Target, At1g02740 from Mesangiospermae: GSHFEEGERVLAKHSDCFYEAKVLKVEFKDNEWKYFVHYIGWNKSWDEWIRLDCLLKHSDENIEKQKEQGLKQQG

Starting nanobody, numbered sequentially along the chain: EVQLVESGGGLVQAGGSLRLSCVASGISIYFFAMAWYRQPPGNERDWVATIQGHHTDYADSVKGRFTVSRDNAKNTLYLQMNSLEPEDTATYYCWDSLYDIWGQGTLVTVSS

Folding the sequences together gives this model.
């Protein structure tokens, strides 16, 4: 089955950064799972289909890793 | 405890400018999406602008006039409002995506 479910809060990759998102649709096509995601707080026009390798579980560990990466980029 | 406190609202003439502030405590404003919304008198709360990391986006009605920004050291979100119109009259709210928390709002009144 799919690694992520509809309605699940995830971290989704956009322009090389991970953002909080919600999985809206799950589709199996061309021998791979694809996920339609909404970036939380963004306009719906940014909703997009992405592959499994662009998703991470919404966990405290993953969130802290992404926060640490963002702080280093600031300075 | 997570809090959002807006300030900077007031009375301004059409064509004028204001800068709103939203001071956050108990949350980092950089990593999670933060947004400005507004509620005109007698109307629903409308989305105005979103900021998250390097991402910014605006409602069509404010593009080119409003700019959302932040000061990470002060943990403060800003909304610079230029070329204000009477239709921009509303209570402006700061919103946090992580905890789904709103500030108390700050009233902006634009007179003709």
């Amino acid at each position: 089955g799919s690694h992520f479910e509809e309605g699940e809060r995830v971290l989704a990759k956009h322009s090389d950064c991970f953002y909080e998102a919600k999985v809206l649709k799950v589709e199996f096509k061309d021998n791979e799972w694809k996920y339609f995601v909404h970036y939380i707080g963004w306009n719906k026009s940014w909703d997009e289909w992405i592959r499994l390798d662009c998703l991470l579980k919404h966990s405290d560990e993953n969130i802290e890793k992404q926060k640490e990466q963002g702080l280093k980029q600031q300075g | 405890e997570v809090q959002l406190v807006e300030s900077g609202g007031g009375l301004v003439q059409a064509g004028g400018s204001l800068r709103l502030s939203c001071v956050a405590s108990g949350i980092s404003i950089y990593f999670f999406a933060m947004a400005w919304y507004r509620q005109p008198p007698g109307n629903e709360r409308d989305w105005v602008a979103t900021i998250q990391g390097h991402h910014t986006d605006y409602a069509d009605s404010v593009k080119g006039r409003f700019t959302v920004s932040r000061d990470n050291a002060k943990n403060t979100l800003y909304l610079q409002m230029n070329s204000l119109e009477p239709e921009d009259t509303a209570t402006y709210y700061c919103w946090d995506s992580l905890y789904d928390i709103w500030g108390q709002g700050t009233l902006v009144t634009v007179s003709s």

All structures and binding outcomes here are predictions from modeled interfaces, not measurements.

## Variant 1: F31L + A33M

F31L + A33M changes two CDR1 residues whose contacts are unknown, since the starting design, the first baseline, has no reliable pose. The variant is expected to be a weaker binder. It too lacks a dependable pose and is dropped.

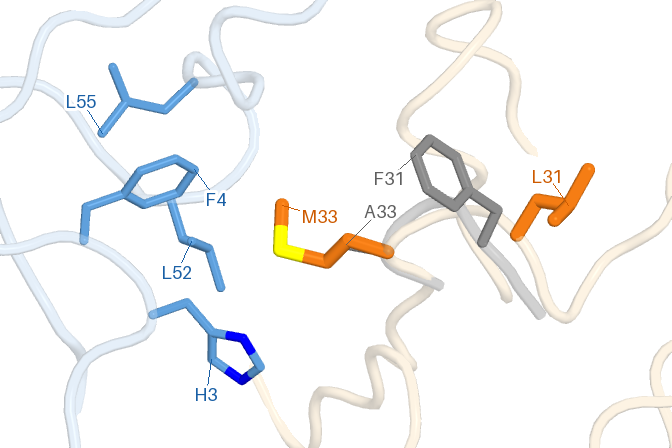
F31L + A33M near target F4, L52 and L55, with the old binder laid onto the new pose (old side chains gray, new orange, target residues blue). In every panel, a dashed line is a polar contact in that particular model; the text goes by what most predictions agree on, which may be fewer bonds.

## Variant 2: F31G + F32W

F31G + F32W removes one CDR1 ring and enlarges its neighbor; neither has known partners. Weaker binding is predicted. The pose stays uncertain, leaving no contacts to explain why.

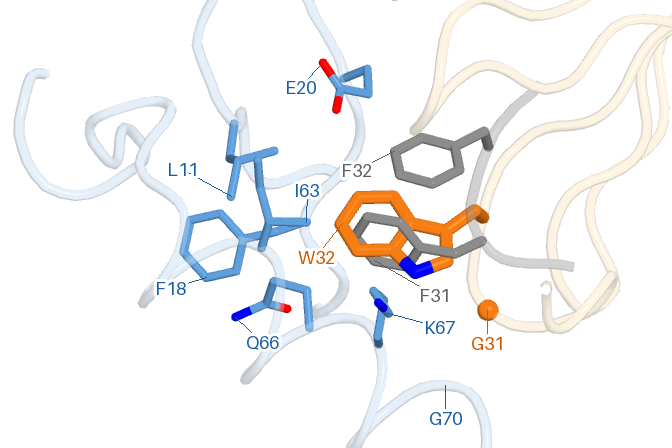
F31G + F32W with target F18, E20, I63 and K67.

## Variant 3: A33V + Q52R

A33V + Q52R adds a branched side chain to CDR1 and a positive charge to CDR2, at sites with no established contacts. This variant is also expected to bind more weakly, and no clear pose emerges.

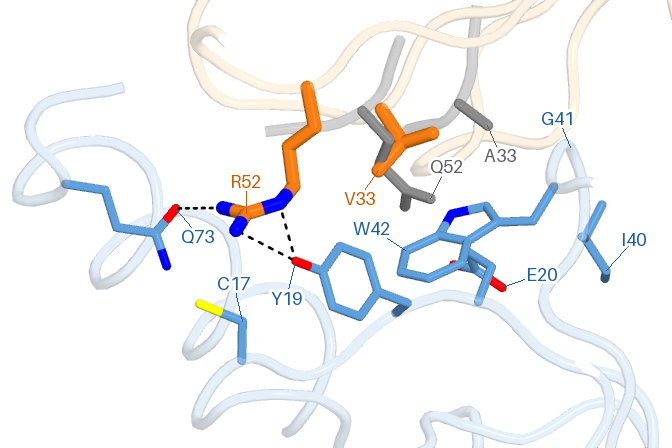
A33V + Q52R with target Y19, E20, G41 and W42.

## Variant 4: Y30N + A33Y

Y30N + A33Y removes a ring from one CDR1 position and adds one at another, again without known partners. The prediction is a weaker binder, with its placement still unresolved.

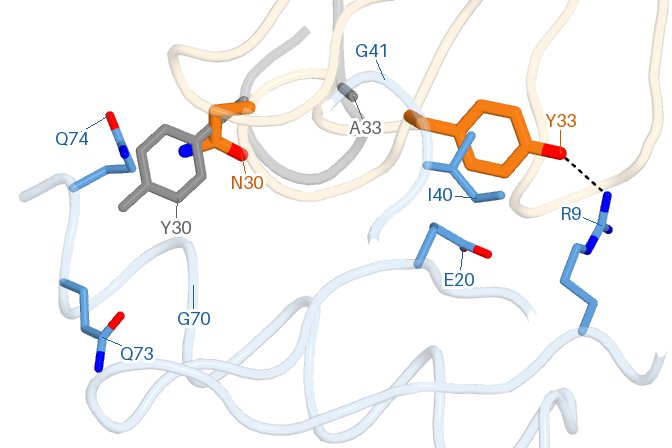
Y30N + A33Y with target I40, G41, G70 and Q74.

## Variant 5: Q52E

Q52E turns a CDR2 amide, its contacts undetermined, into an acid of similar size. Expected binding weakens. Without a trustworthy pose the cause is unclear, and the starting design remains the baseline.

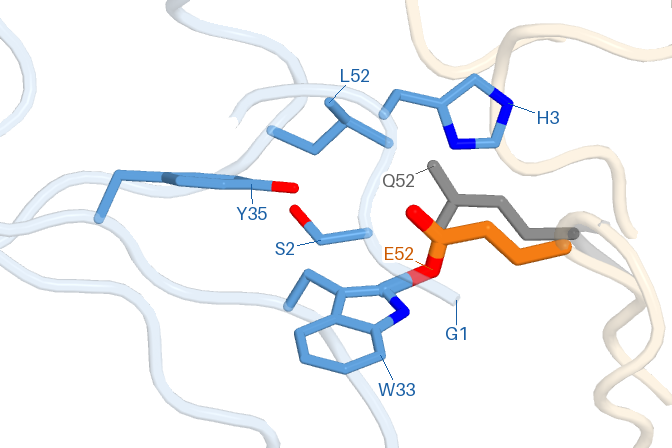
Q52E near target H3, W33 and Y35, with the old binder laid onto the new pose.

## Variant 6: F32Y + G53M

F32Y + G53M adds a hydroxyl in CDR1 and a flexible, nonpolar side chain in CDR2, where neither original residue has a defined partner. The variant is expected to be a much stronger binder and becomes the baseline.

A credible pose appears, with binder Y32 against target E20 and binder M53 against target Y19, neighbors on one strand. Methionine suits an aromatic surface, and tyrosine suits a polar setting better than phenylalanine does. Either or both may account for the gain.

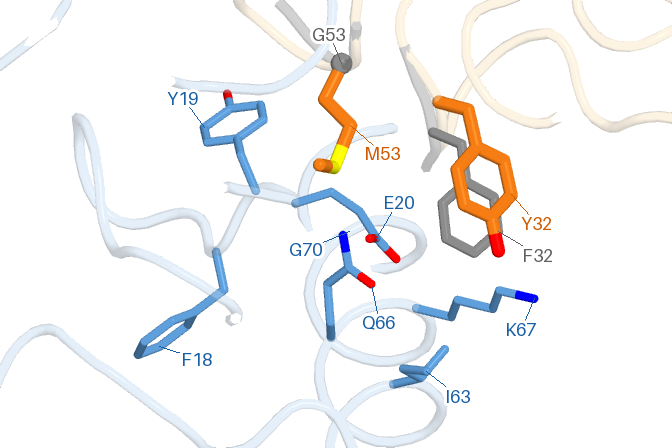
F32Y + G53M with target F18, Y19, E20 and K67.

## Variant 7: S28D

S28D puts an acid in place of a CDR1 serine that has no consistent target contact. Predicted binding strengthens, and D28 is carried forward.

The aspartate only grazes K67 on a target helix, but their opposite charges plausibly help. Binder F31 also shifts from target L71 to I63 and Q66, while binder A33 and H54 lose packing against target G41 and Q73, respectively.

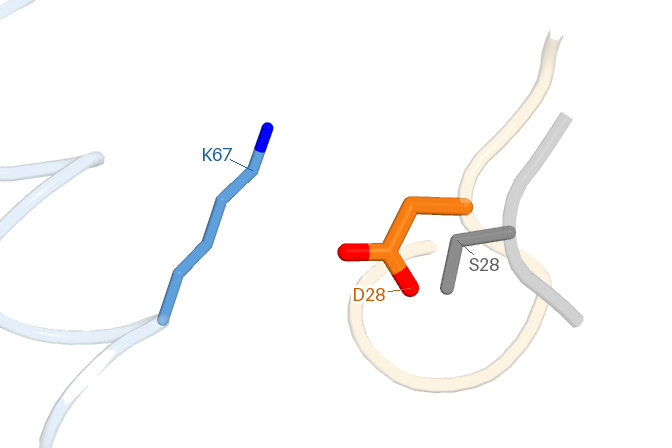
S28D with target K67.

## Variant 8: Y32S

Y32S shrinks the CDR1 residue that lies against target E20 and K67. A weaker binder is expected, so tyrosine stays.

Serine makes no lasting contact, and binder F31 slips from target I63 and Q66 back to L71. A hydroxyl alone seems insufficient here; the ring probably supplies the reach and surface to engage the target.

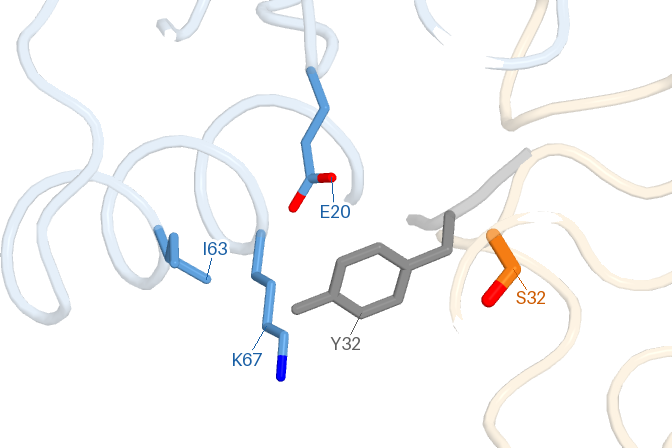
Y32S with target E20, I63 and K67.

## Variant 9: H54E

H54E replaces a CDR2 histidine that hydrogen-bonds to target Q73 and rests against Q74. The variant is expected to bind more weakly and is set aside.

Glutamate merely brushes target Y19. Losing both histidine contacts is the likely cost, and the added charge finds no evident partner.

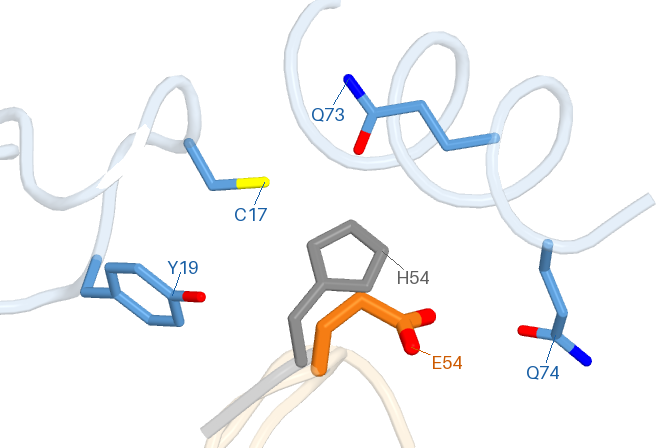
H54E with target Y19, Q73 and Q74.

## Variant 10: Y30H + M53F

Y30H + M53F alters binder Y30, which lies against target G70 and Q74, and binder M53, which meets target Y19. Much weaker binding is predicted, and neither mutation is kept.

H30 now meets target L71 and Q74, while F53 retains Y19 and also reaches Q66 and G70. Touching more residues need not mean a better fit. The rigid phenylalanine or the more polar histidine may suit the site poorly, but the contacts do not settle the matter.

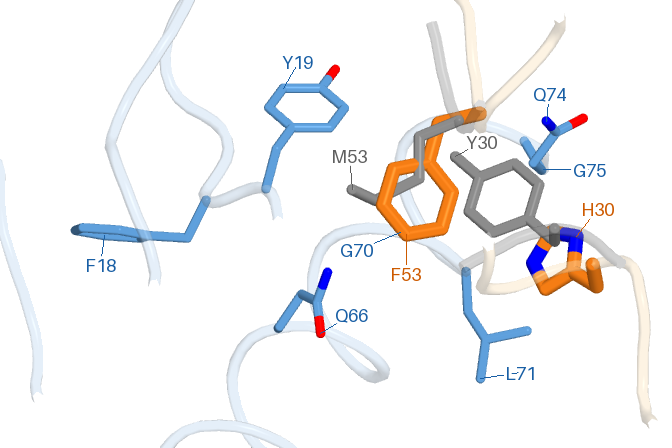
Y30H + M53F with target Y19, Q66, G70, L71 and Q74.

## Variant 11: Q52Y

Q52Y exchanges a CDR2 glutamine that sits against target Y19 and hydrogen-bonds to target W42. The expected result is a far weaker binder, so glutamine stays.

The pose becomes unreliable. A bulky ring probably cannot reproduce the slender amide's hydrogen bond in the space beside these two aromatic residues.

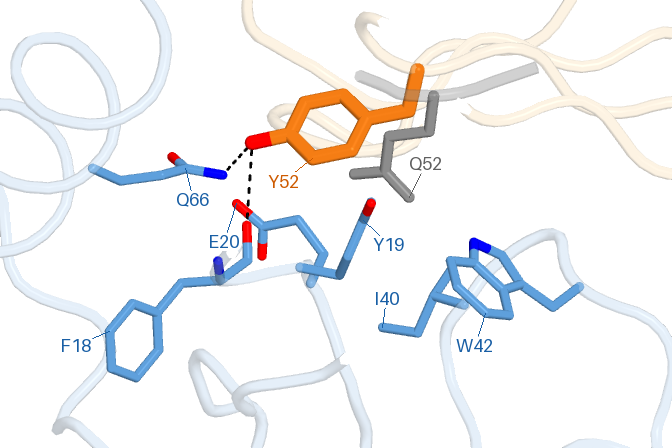
Q52Y with target Y19, I40 and W42.

## Variant 12: Y30N + S97R

Y30N + S97R replaces the CDR1 tyrosine against target G70 and Q74, along with a CDR3 serine that lightly touches target I40. Predicted binding falls sharply, and the baseline stands.

No dependable pose remains. Asparagine may offer too little packing surface, or arginine may crowd the target's I40 loop; the pair cannot separate these possibilities.

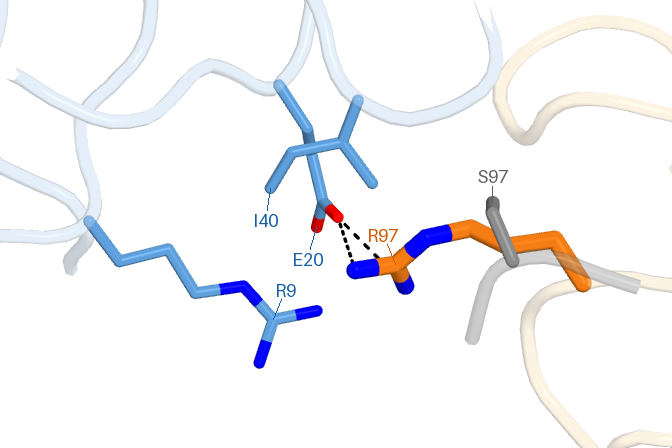
S97R with target R9, E20 and I40.

## Variant 13: M53G + H54P

M53G + H54P changes adjacent CDR2 residues: M53, against target Y19, and H54, which engages target Q73 and Q74. This is expected to be a much weaker binder and is discarded.

Its placement is again uncertain. Glycine removes the packing side chain, while proline removes a hydrogen-bonding group and constrains the backbone. Either could unsettle the loop.

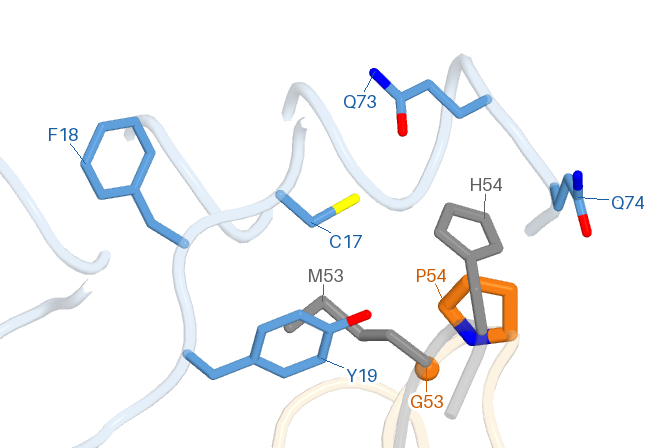
M53G + H54P near target Y19, Q73 and Q74, with the variant laid onto the earlier design's pose.

## Variant 14: Y30F + L98R

Y30F + L98R takes the hydroxyl off the ring against target G70 and Q74, and adds charge at a CDR3 position with no persistent contact. The variant is expected to be a stronger binder, and both mutations enter the baseline.

F30 settles against G70 and L71 on the target helix, where a glycine leaves room for a flat ring and a leucine offers a nonpolar partner. Binder H54 gains a hydrogen bond to the target G70 backbone and packs against Q73. Binder A33 regains target G41, while binder W47 loses target N43. R98 has no regular partner, so the contacts point toward F30, although neither mutation is tested alone.

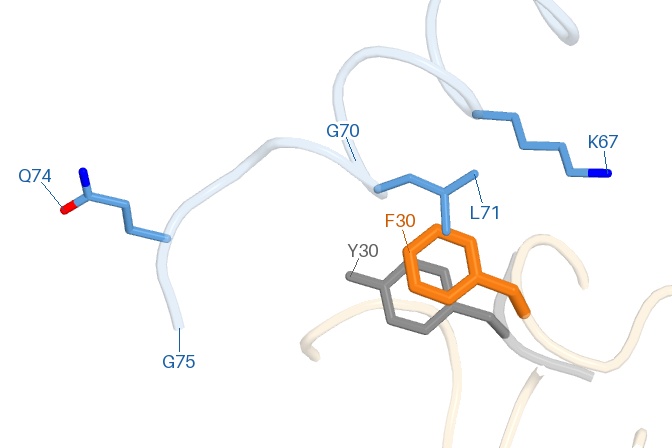
Y30F with target G70, L71 and Q74.

## Variant 15: D28S

D28S restores the original serine where the baseline's aspartate now forms a salt bridge with target K67. Expected binding weakens, and D28 is retained.

Serine holds no stable contact. Binder N72 gains a hydrogen bond to target Q74, but binder R98 comes close to the similarly charged target K67. Together with variant 7, this supports a benefit from pairing that lysine with an acid.

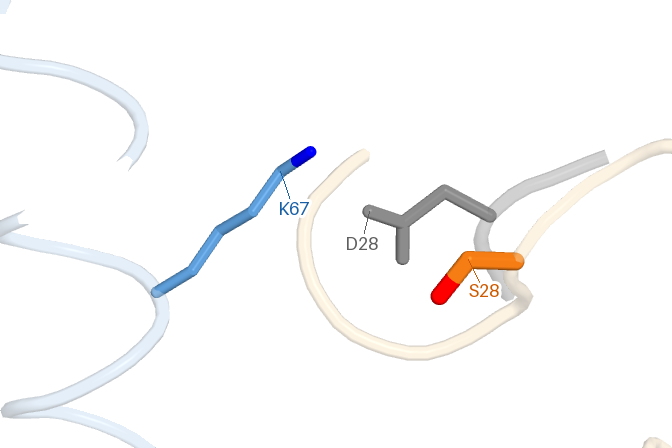
D28S with target K67.

## Variant 16: D28L + F30M

D28L + F30M replaces the CDR1 acid paired with target K67 and the ring against target G70 and L71. A far weaker binder is predicted, and the baseline is unchanged.

The model no longer yields a reliable pose. Leucine cannot form the salt bridge, and methionine lacks a flat face to lay on the helix, so both may contribute.

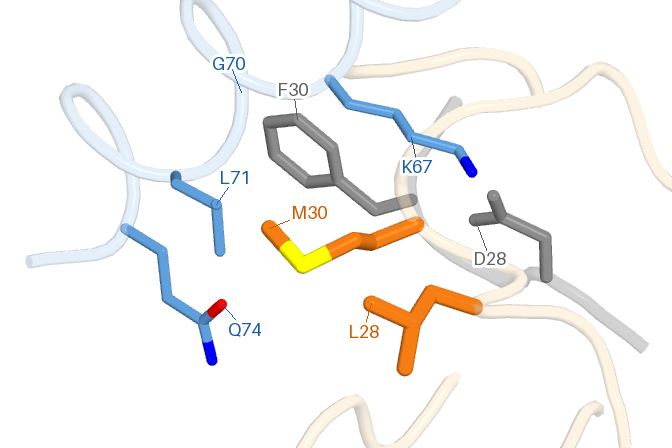
D28L + F30M with target K67, G70 and L71.

## What the target asks of a binder

The best design is variant 14, carrying S28D + Y30F + F32Y + G53M + L98R. It has a confidently modeled interface and is expected to be a much stronger binder than the starting design.

Final sequence: EVQLVESGGGLVQAGGSLRLSCVASGIDIFFYAMAWYRQPPGNERDWVATIQMHHTDYADSVKGRFTVSRDNAKNTLYLQMNSLEPEDTATYYCWDSRYDIWGQGTLVTVSS

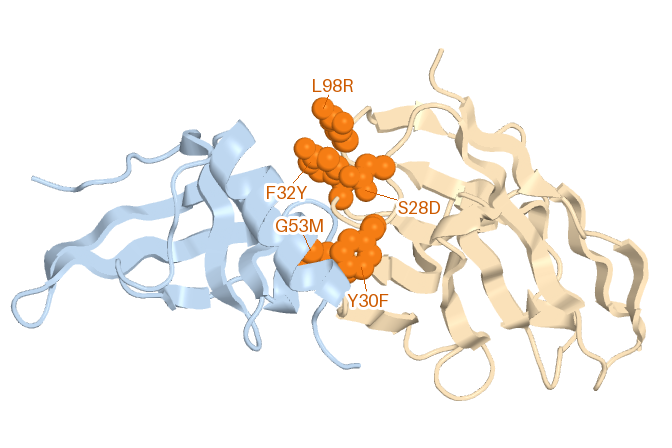
The final complex, with the target pale blue, the binder pale orange and side chains that differ from the start as orange spheres.

In CDR1, the predictions favor an acid at 28 to pair with target K67, and aromatic rings at 30 to 32. Binder F30 covers target G70 and L71, F31 lies along I63, Q66 and K67, and Y32 reaches the strand at E20. Small A33, together with CDR3's W95, meets target G41.

In CDR2, they favor a slim hydrogen-bonding amide at 52 for target Y19 and W42, a flexible nonpolar methionine at 53 for C17 and Y19, and histidine at 54 for the G70 backbone and Q73. Binder H55 rests against target Y19, W42 and W46, and binder D57 hydrogen-bonds to W46, though neither position is varied.

The predictions argue against serine at 28 or 32, a bulky ring at 52 and glutamate at 54. Small polar residues at 30, phenylalanine or glycine at 53, proline at 54 and arginine at 97 also warrant caution, although each appears only alongside another mutation.